# Swapping side chains on a minibinder for a Gordonibacter DNA methylase

Target sequence: MAQKFDVISELYDRACLEIITDPVKWQSFLQTAGRNFKLRFDEQFLLFIQRPDATAVLEIERWNETFERWVNKGAKGIAVFESANRSRQRLIHYFDISDTHESSHSRPVPIWNMKPEYETTVIEALKKCFR

Starting binder: GKSFSEKVEEIQKELEKYSAKKGKKKLEKVLKKMLKSKNKKLKMAYFKLAFALVMLILAGPGMPDFQDEYDDYEDEVEEVEDEFN

Computed backbone of the complex, before any changes:
């Protein structure tokens, strides 16, 4: 039976080959990447495959420590590579804010939003290359 | 009139629009190279470079650690291109 790392790694490699031949998908990915600004390519790509509607993702420890938010019971983590080169062959798990709930001490979560003019710039470049 | 802070915001918006326009042209060039590439490895390298460029356009000049990612992907494109020469 394949280990989870091998399954995710295979999914990632196959999906990478697929996305570059599908203009709808790669344009959607680049637009989605703007919402998850600080993540590496491999992290954002795996996020896109697993949860394209995510708006703020963190590991459970960061949700707990920084925002005093708790991951909902039964929530499914978003598996990404621990390192971009996959040298350690390990996964880490992110959870979207929608899979968390507040406590009595929760802090507000800043949600980064793309400025409309920058979003338009990216979309225009994508459309122009669609010829 | 406008307060000092409002004038500063307007100037910053104009500078951001100029930077975004320059970034748009570069993104268009990278995406065109990606679409014209017949080798899947080179096509993927250009796609990663396009991703990094989108992040830089959205981040502006204040994100030096993402500039390192862009530089890494640019080097990857050069390495893959050298493989086919």
């Amino acid at each position: 039976m394949a280990q989870k790392f091998d399954v995710i790694s295979e999914l990632y490699d196959r999906a990478c080959l697929e996305i570059i031949t599908d203009p709808v998908k790669w344009q959607s990915f680049l637009q989605t990447a703007g919402r998850n600004f600080k993540l590496r390519f491999d992290e954002q790509f795996l996020l896109f495959i697993q949860r394209p509607d995510a708006t703020a993702v963190l590991e459970i420890e960061r949700w707990n420590e920084t925002f005093e938010r708790w991951v909902n019971k039964g929530a499914k983590g978003i598996a990404v590579f621990e390192s971009a080169n996959r040298s350690r062959q390990r996964l880490i798990h992110y959870f979207d804010i929608s899979d968390t709930h507040e406590s009595s001490h929760s802090r507000p979560v800043p949600i980064w939003n793309m400025k409309p003019e920058y979003e338009t710039t990216v979309i225009e470049a994508l459309k122009k290359c669609f010829r | 009139g406008k307060s000092f802070s409002e004038k500063v915001e307007e100037i910053q918006k104009e500078l951001e629009k100029y930077s975004a326009k320059k970034g748009k042209k570069k993104l268009e060039k990278v995406l065109k190279k990606m679409l014209k590439s017949k080798n899947k490895k080179l096509k993927m390298a250009y796609f990663k470079l396009a991703f990094a460029l989108v992040m830089l356009i959205l981040a502006g000049p204040g994100m030096p650690d993402f500039q390192d990612e862009y530089d890494d992907y640019e080097d990857e494109v050069e390495e893959v291109e050298d493989e086919f020469n």

The target is a DNA methylase from Gordonibacter sp., possibly just one domain of it. Its site is largely helical and hydrophobic. The binder's first helix lies along target Y118, T121, A125 and C129, near the charged E124 and K128. Its second helix covers target I20, W26, F29, F37 and F41, and its third also reaches F41.

Every structure and binding outcome here comes from computational prediction, not measurement. Each candidate is compared with the parent, the best design so far, and all swaps are in the binder.

## M to R at position 44, F to Y at position 66

Q: Could these swaps boost binding to the target?

A: Yes, they are predicted to boost it. In the second helix, M44 lies against target C16 and F41, whereas R44 forms a salt bridge with target D13. In the loop, F66 only grazes the target, while Y66 rests on target K38 and hydrogen-bonds to Q44. Either new polar link could explain the gain. This candidate becomes the parent.

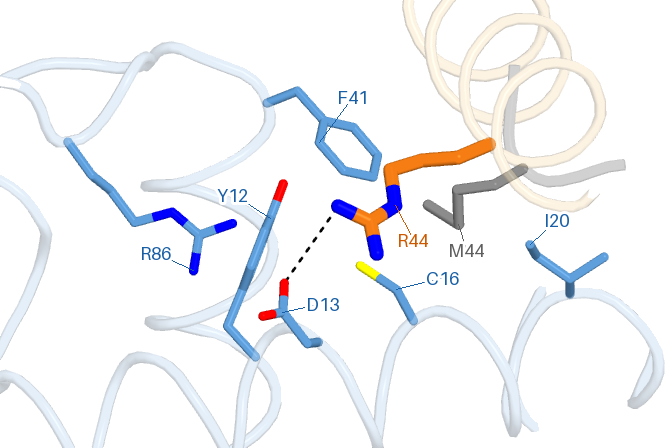
Binder M to R at position 44, old side chain in gray and new in orange, with target residues including D13, C16 and F41 in blue. Here and below, any dashes link polar atoms that lie close in one sampled model; the text counts only contacts that most of the models share.

## M to I at position 55

Q: Which direction does affinity move with this swap?

A: Sharply downward, the model predicts. M55, in the second helix, sits against target A33, and with I55 no reliable complex emerges. Isoleucine branches next to the backbone, so it may fit poorly where flexible methionine can settle. The parent stays.

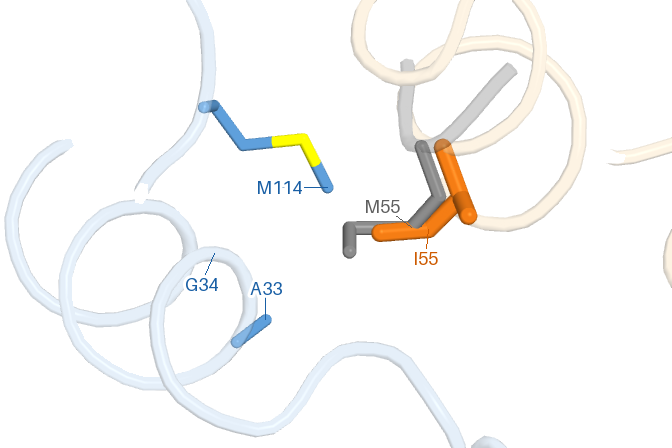
Binder M to I at position 55, with target A33, G34 and M114.

## K to Q at position 24

Q: Does this swap do anything to binding at all?

A: Yes, it is expected to strengthen it. K24, in the first helix, touches target T121 and pairs with E124. Q24 gives up that salt bridge but lies against both T121 and A125, suggesting that close fit matters more here than the charge pair. The swap is kept.

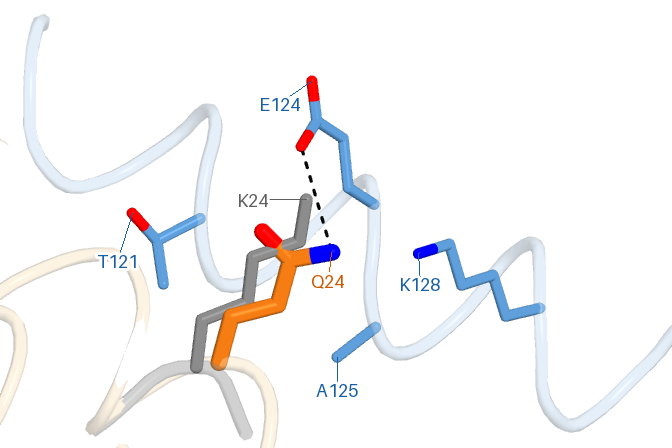
Binder K to Q at position 24, with target T121, E124, A125 and K128.

## L to K at position 35, F to Y at position 51, Y to F at position 66

Q: How does this candidate bind compared with the parent?

A: Far more weakly, by prediction. K35 hydrogen-bonds to the backbone of target C129 but loses leucine's contact with F130. Y51 brings a hydroxyl into a mostly nonpolar patch and no longer touches target A33. F66 cannot make tyrosine's hydrogen bonds to target Q44 and the L39 backbone. Any of these could hurt, and none is kept.

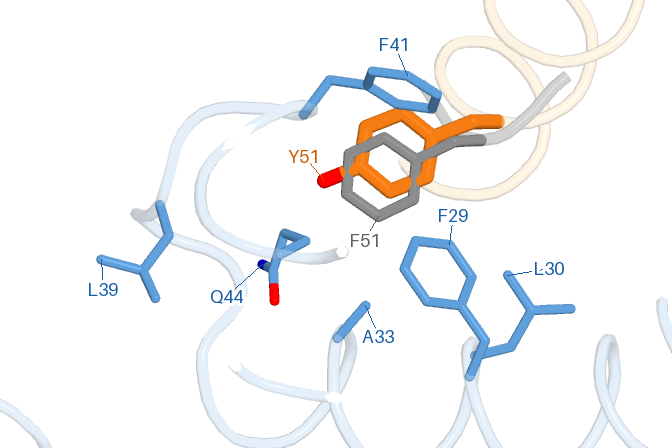
Binder F to Y at position 51, with target F29, A33, F41 and Q44.

## A to L at position 20, L to I at position 31

Q: What is the likely effect of this pair?

A: Likely a large loss in binding. Both sit in the first helix. A20 only brushes target T121, while the longer L20 reaches Y118. I31 keeps leucine's contacts with target W26 and C129 but loses A125 and L126. Looser packing is a possible cause, though the swaps cannot be judged separately. The parent stays.

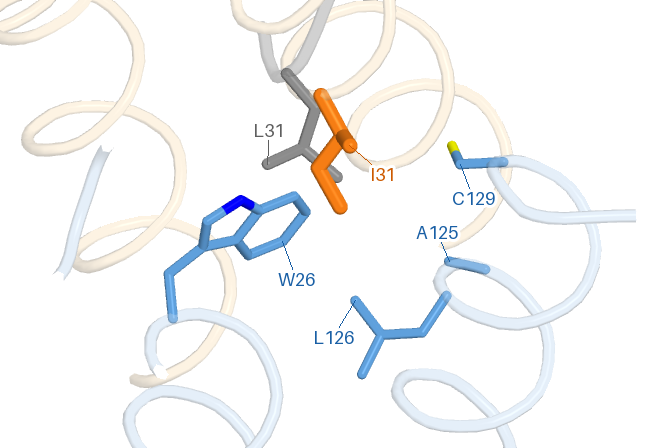
Binder L to I at position 31, with target W26, A125, L126 and C129.

## K to S at position 48

Q: What binding outcome is expected relative to the parent?

A: Likely severe impairment. K48, in the second helix, leans on target F41, and the serine version yields no trustworthy docked structure. Serine probably lacks the reach to cover that ring, and it also favors helices less than lysine does. K48 remains.

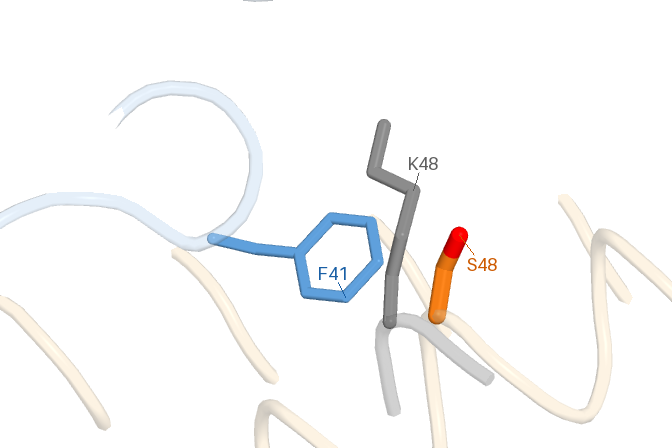
Binder K to S at position 48, with target F41.

## L to I at position 31, Y to F at position 73

Q: Could this pair boost binding?

A: No, it likely reduces it. I31 again loses touch with target A125 and L126. In the third helix, F73 still rests on target F41 but lacks tyrosine's hydrogen bond to its backbone, which binder E69 now supplies. Which swap costs more is unclear, and both are dropped.

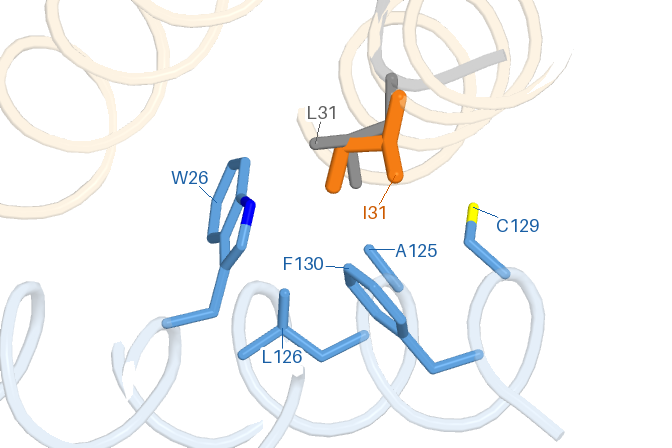
Binder L to I at position 31, with target W26, A125, L126 and C129.

## E to M at position 28, K to R at position 48

Q: Which way does affinity move with these swaps?

A: Downward, according to the prediction. M28 keeps glutamate's contacts with target A125, K128 and C129, but cannot form its salt bridge to K128. R48 still covers target F41 and adds a hydrogen bond to Y12. The lost charge pair is a plausible but unproven cause. The parent stays.

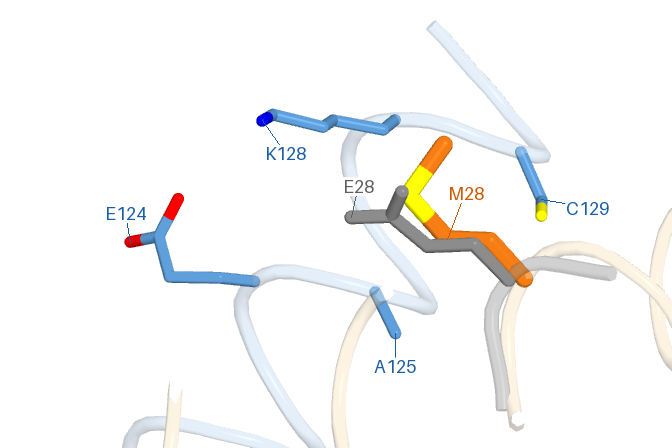
Binder E to M at position 28, with target A125, K128 and C129.

## V to A at position 54, A to Q at position 59, P to D at position 64

Q: Do these swaps affect binding at all?

A: Yes, they are predicted to strengthen it. In the second helix, A54 touches target L30 and V122 just as valine does, and Q59 reaches target F37, which alanine does not steadily contact. In the loop, D64 gives up proline's contacts with target K38 and W112. Binder F51 now meets target L30, so the helix may seat better, but no single swap can take the credit. All are carried forward.

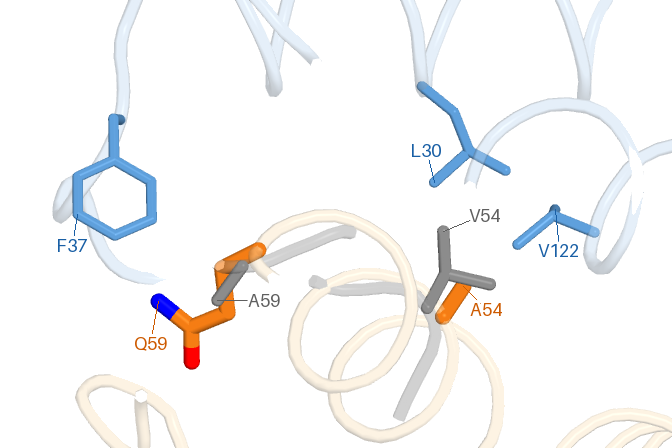
Binder V to A at position 54 and A to Q at position 59, with target L30, F37 and V122.

## L to A at position 27, G to K at position 60

Q: How does this candidate's binding compare with the parent's?

A: It is computed to be far weaker. L27 lies against target V122 and A125, while loop residue G60 hardly meets Y118. After the swaps, the model finds no convincing binding arrangement. Alanine may leave a cavity, or the loop may need glycine's flexibility. Neither is kept.

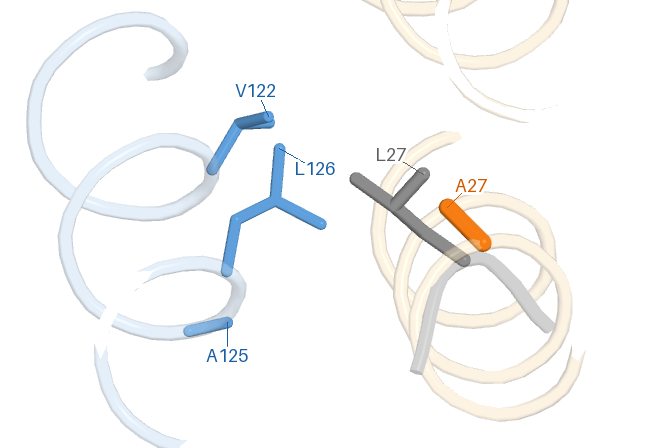
Binder L to A at position 27, with target V122, A125 and L126.

## A to P at position 54, D to E at position 72

Q: What are these swaps likely to do?

A: Likely cause a large loss in binding. A54 faces target L30 and V122, whereas D72, in the third helix, has no lasting target contact. The candidate cannot be placed reliably on the target. Proline is the natural suspect, since it breaks the backbone hydrogen bonding of a helix. The parent stays.

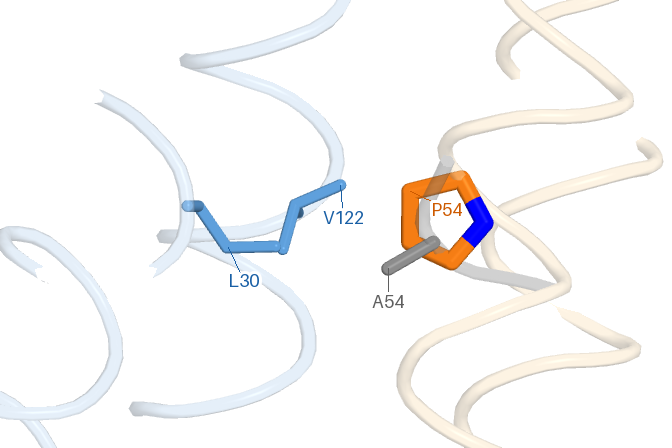
Binder A to P at position 54, with target L30 and V122.

## Q to E at position 24, Q to F at position 59

Q: What is the expected outcome relative to the parent?

A: Binding is likely much impaired. E24 gains a salt bridge to target K128 but loses glutamine's contact with A125, and brings negative charge near target E124. F59 keeps target F37 and adds G34 and W112. The contacts do not clearly explain so large a drop. Both glutamines stay.

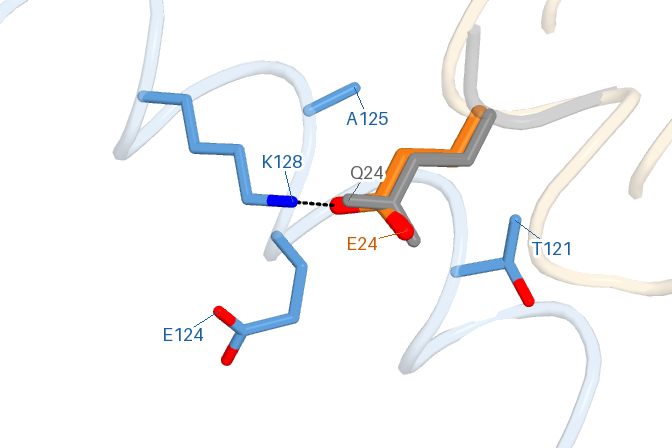
Binder Q to E at position 24, with target T121, E124, A125 and K128.

## A to L at position 20, Y to F at position 73

Q: Could this combination boost binding?

A: Yes, it likely does. L20 reaches the ring of target Y118, where alanine only skims T121, and binder E16 now meets Y118 too. F73 rests on target F41 as tyrosine does. Better cover of Y118 may be the reason. Each swap fared badly earlier alongside I31, so a losing pair need not condemn both members. This candidate becomes the parent.

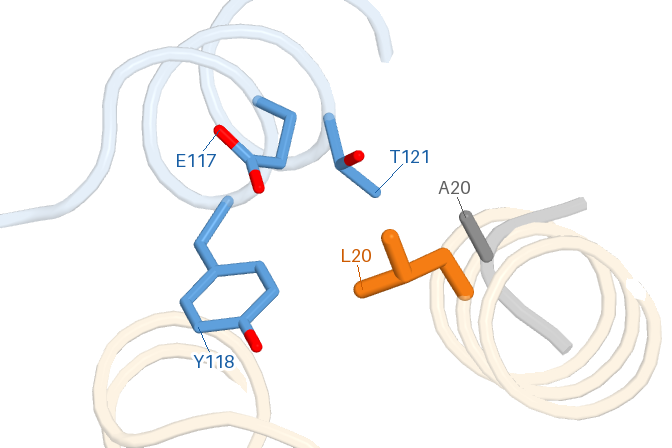
Binder A to L at position 20, with target E117, Y118 and T121.

## L to Y at position 27, F to Y at position 47, D to T at position 65

Q: Where does affinity go with these swaps?

A: Steeply downward, in the model. Y27 keeps leucine's contacts with target V122 and A125, and loop residue 65 shifts from target K38 to F37. F47 nestles in a hydrophobic pocket, where Y47 retains target I20, W26, F41 and F45 but loses C16, I19 and F29. Burying a hydroxyl there may be costly, though the other swaps could contribute. None is kept.

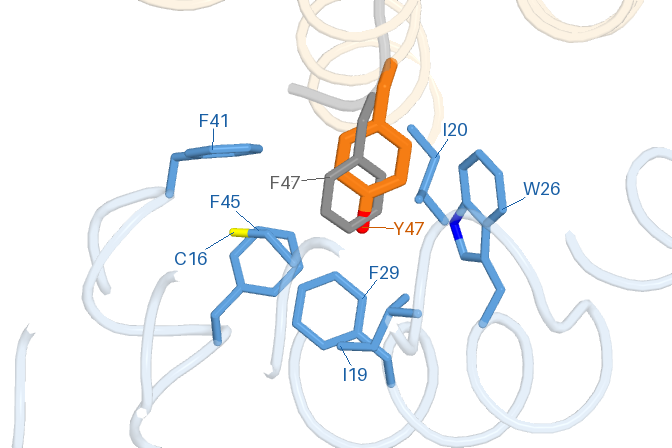
Binder F to Y at position 47, with target C16, I19, I20, W26, F29, F41 and F45.

## S to A at position 19, L to I at position 31, A to G at position 50

Q: Do these swaps change binding at all?

A: Yes, the prediction is that they strengthen it. Position 19 makes no steady target contact either way, though alanine may stabilize the first helix. I31 now holds target L126 and C129 while losing W26 and A125, and G50 only grazes W26, which alanine rests against. These thinner contacts do not explain the gain, but the effect of I31 seems to depend on the surrounding residues. All are carried forward.

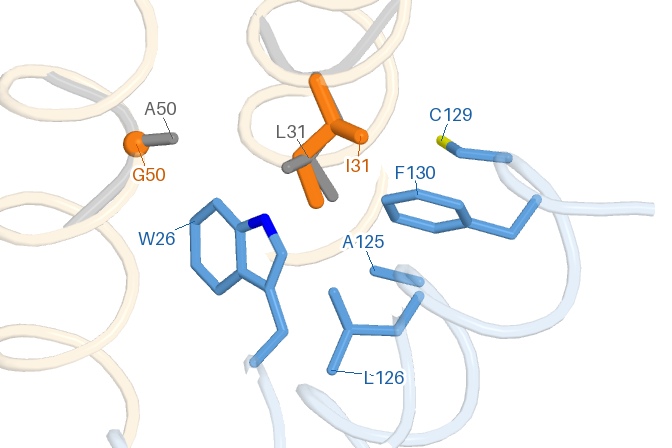
Binder L to I at position 31 and A to G at position 50, with target W26, L126 and C129.

## K to L at position 2

Q: How does this candidate bind next to the parent?

A: About equally, by prediction. Position 2 lies in the binder's N-terminal tail, where neither lysine nor leucine steadily meets the target. The parent stays.

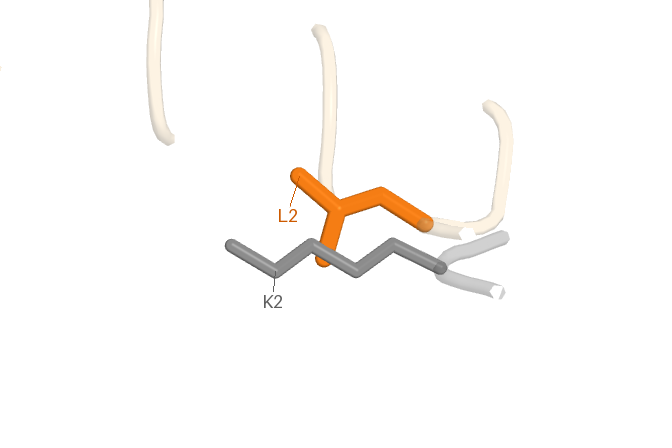
Binder K to L at position 2, with no target residue close enough to draw.

## K to L at position 2, V to L at position 80, D to K at position 82

Q: What is the likely effect of these swaps?

A: Likely no real change in binding. The tail and the far end of the third helix make no lasting target contact before or after, which probably explains why even a charge reversal passes unnoticed. The parent stays.

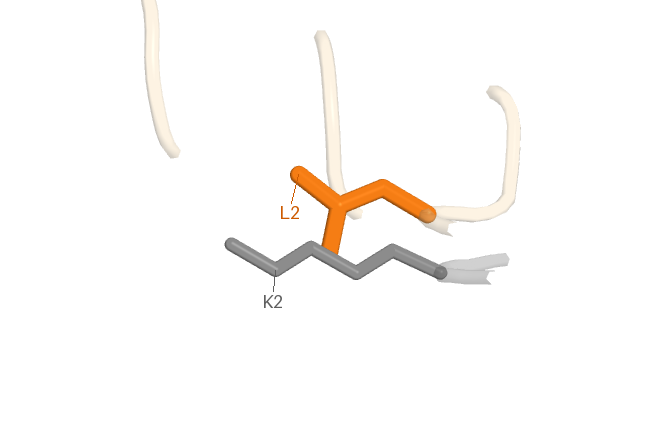
Binder K to L at position 2, with no target residue in range.

## The best design overall

Final binder: GKSFSEKVEEIQKELEKYALKKGQKKLEKVIKKMLKSKNKKLKRAYFKLGFALAMLILQGPGMDDYQDEYDDFEDEVEEVEDEFN

This is the candidate that introduces A19, I31 and G50, and it also inherits L20, Q24, R44, A54, Q59, D64, Y66 and F73. It is predicted to bind far better than the starting design, with a confidently modelled interface.

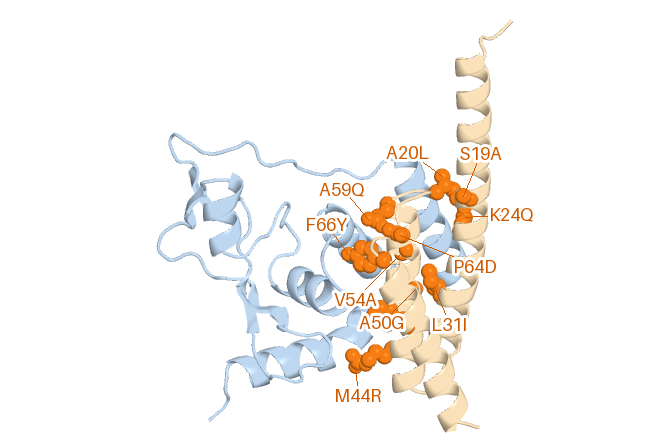
The whole final complex, with the target in pale blue, the binder in pale orange and side chains that differ from the start as orange spheres.

## What this target wants from a binder

The predictions favor a hydrophobic core on the binder's second helix: phenylalanine at 47 and 51 against the target surface around W26, F29 and F41, flexible methionine at 55 against A33, and leucine at 58 by F37 and V122. Small alanine suits 54, and a long side chain at 48 covers target F41.

On the first helix, they favor aliphatic residues at 20, 27, 31 and 35, running from target Y118 to F130. Around the edges, the preferred designs have neutral glutamine at 24, glutamate at 28 to pair with target K128, and tyrosine at 66 to hydrogen-bond with target Q44.

The clearest predicted liabilities are isoleucine at 55 and serine at 48, each tested alone. Tyrosine at 47 or 51, alanine at 27 and proline at 54 also look worth avoiding, though they appear only alongside other swaps.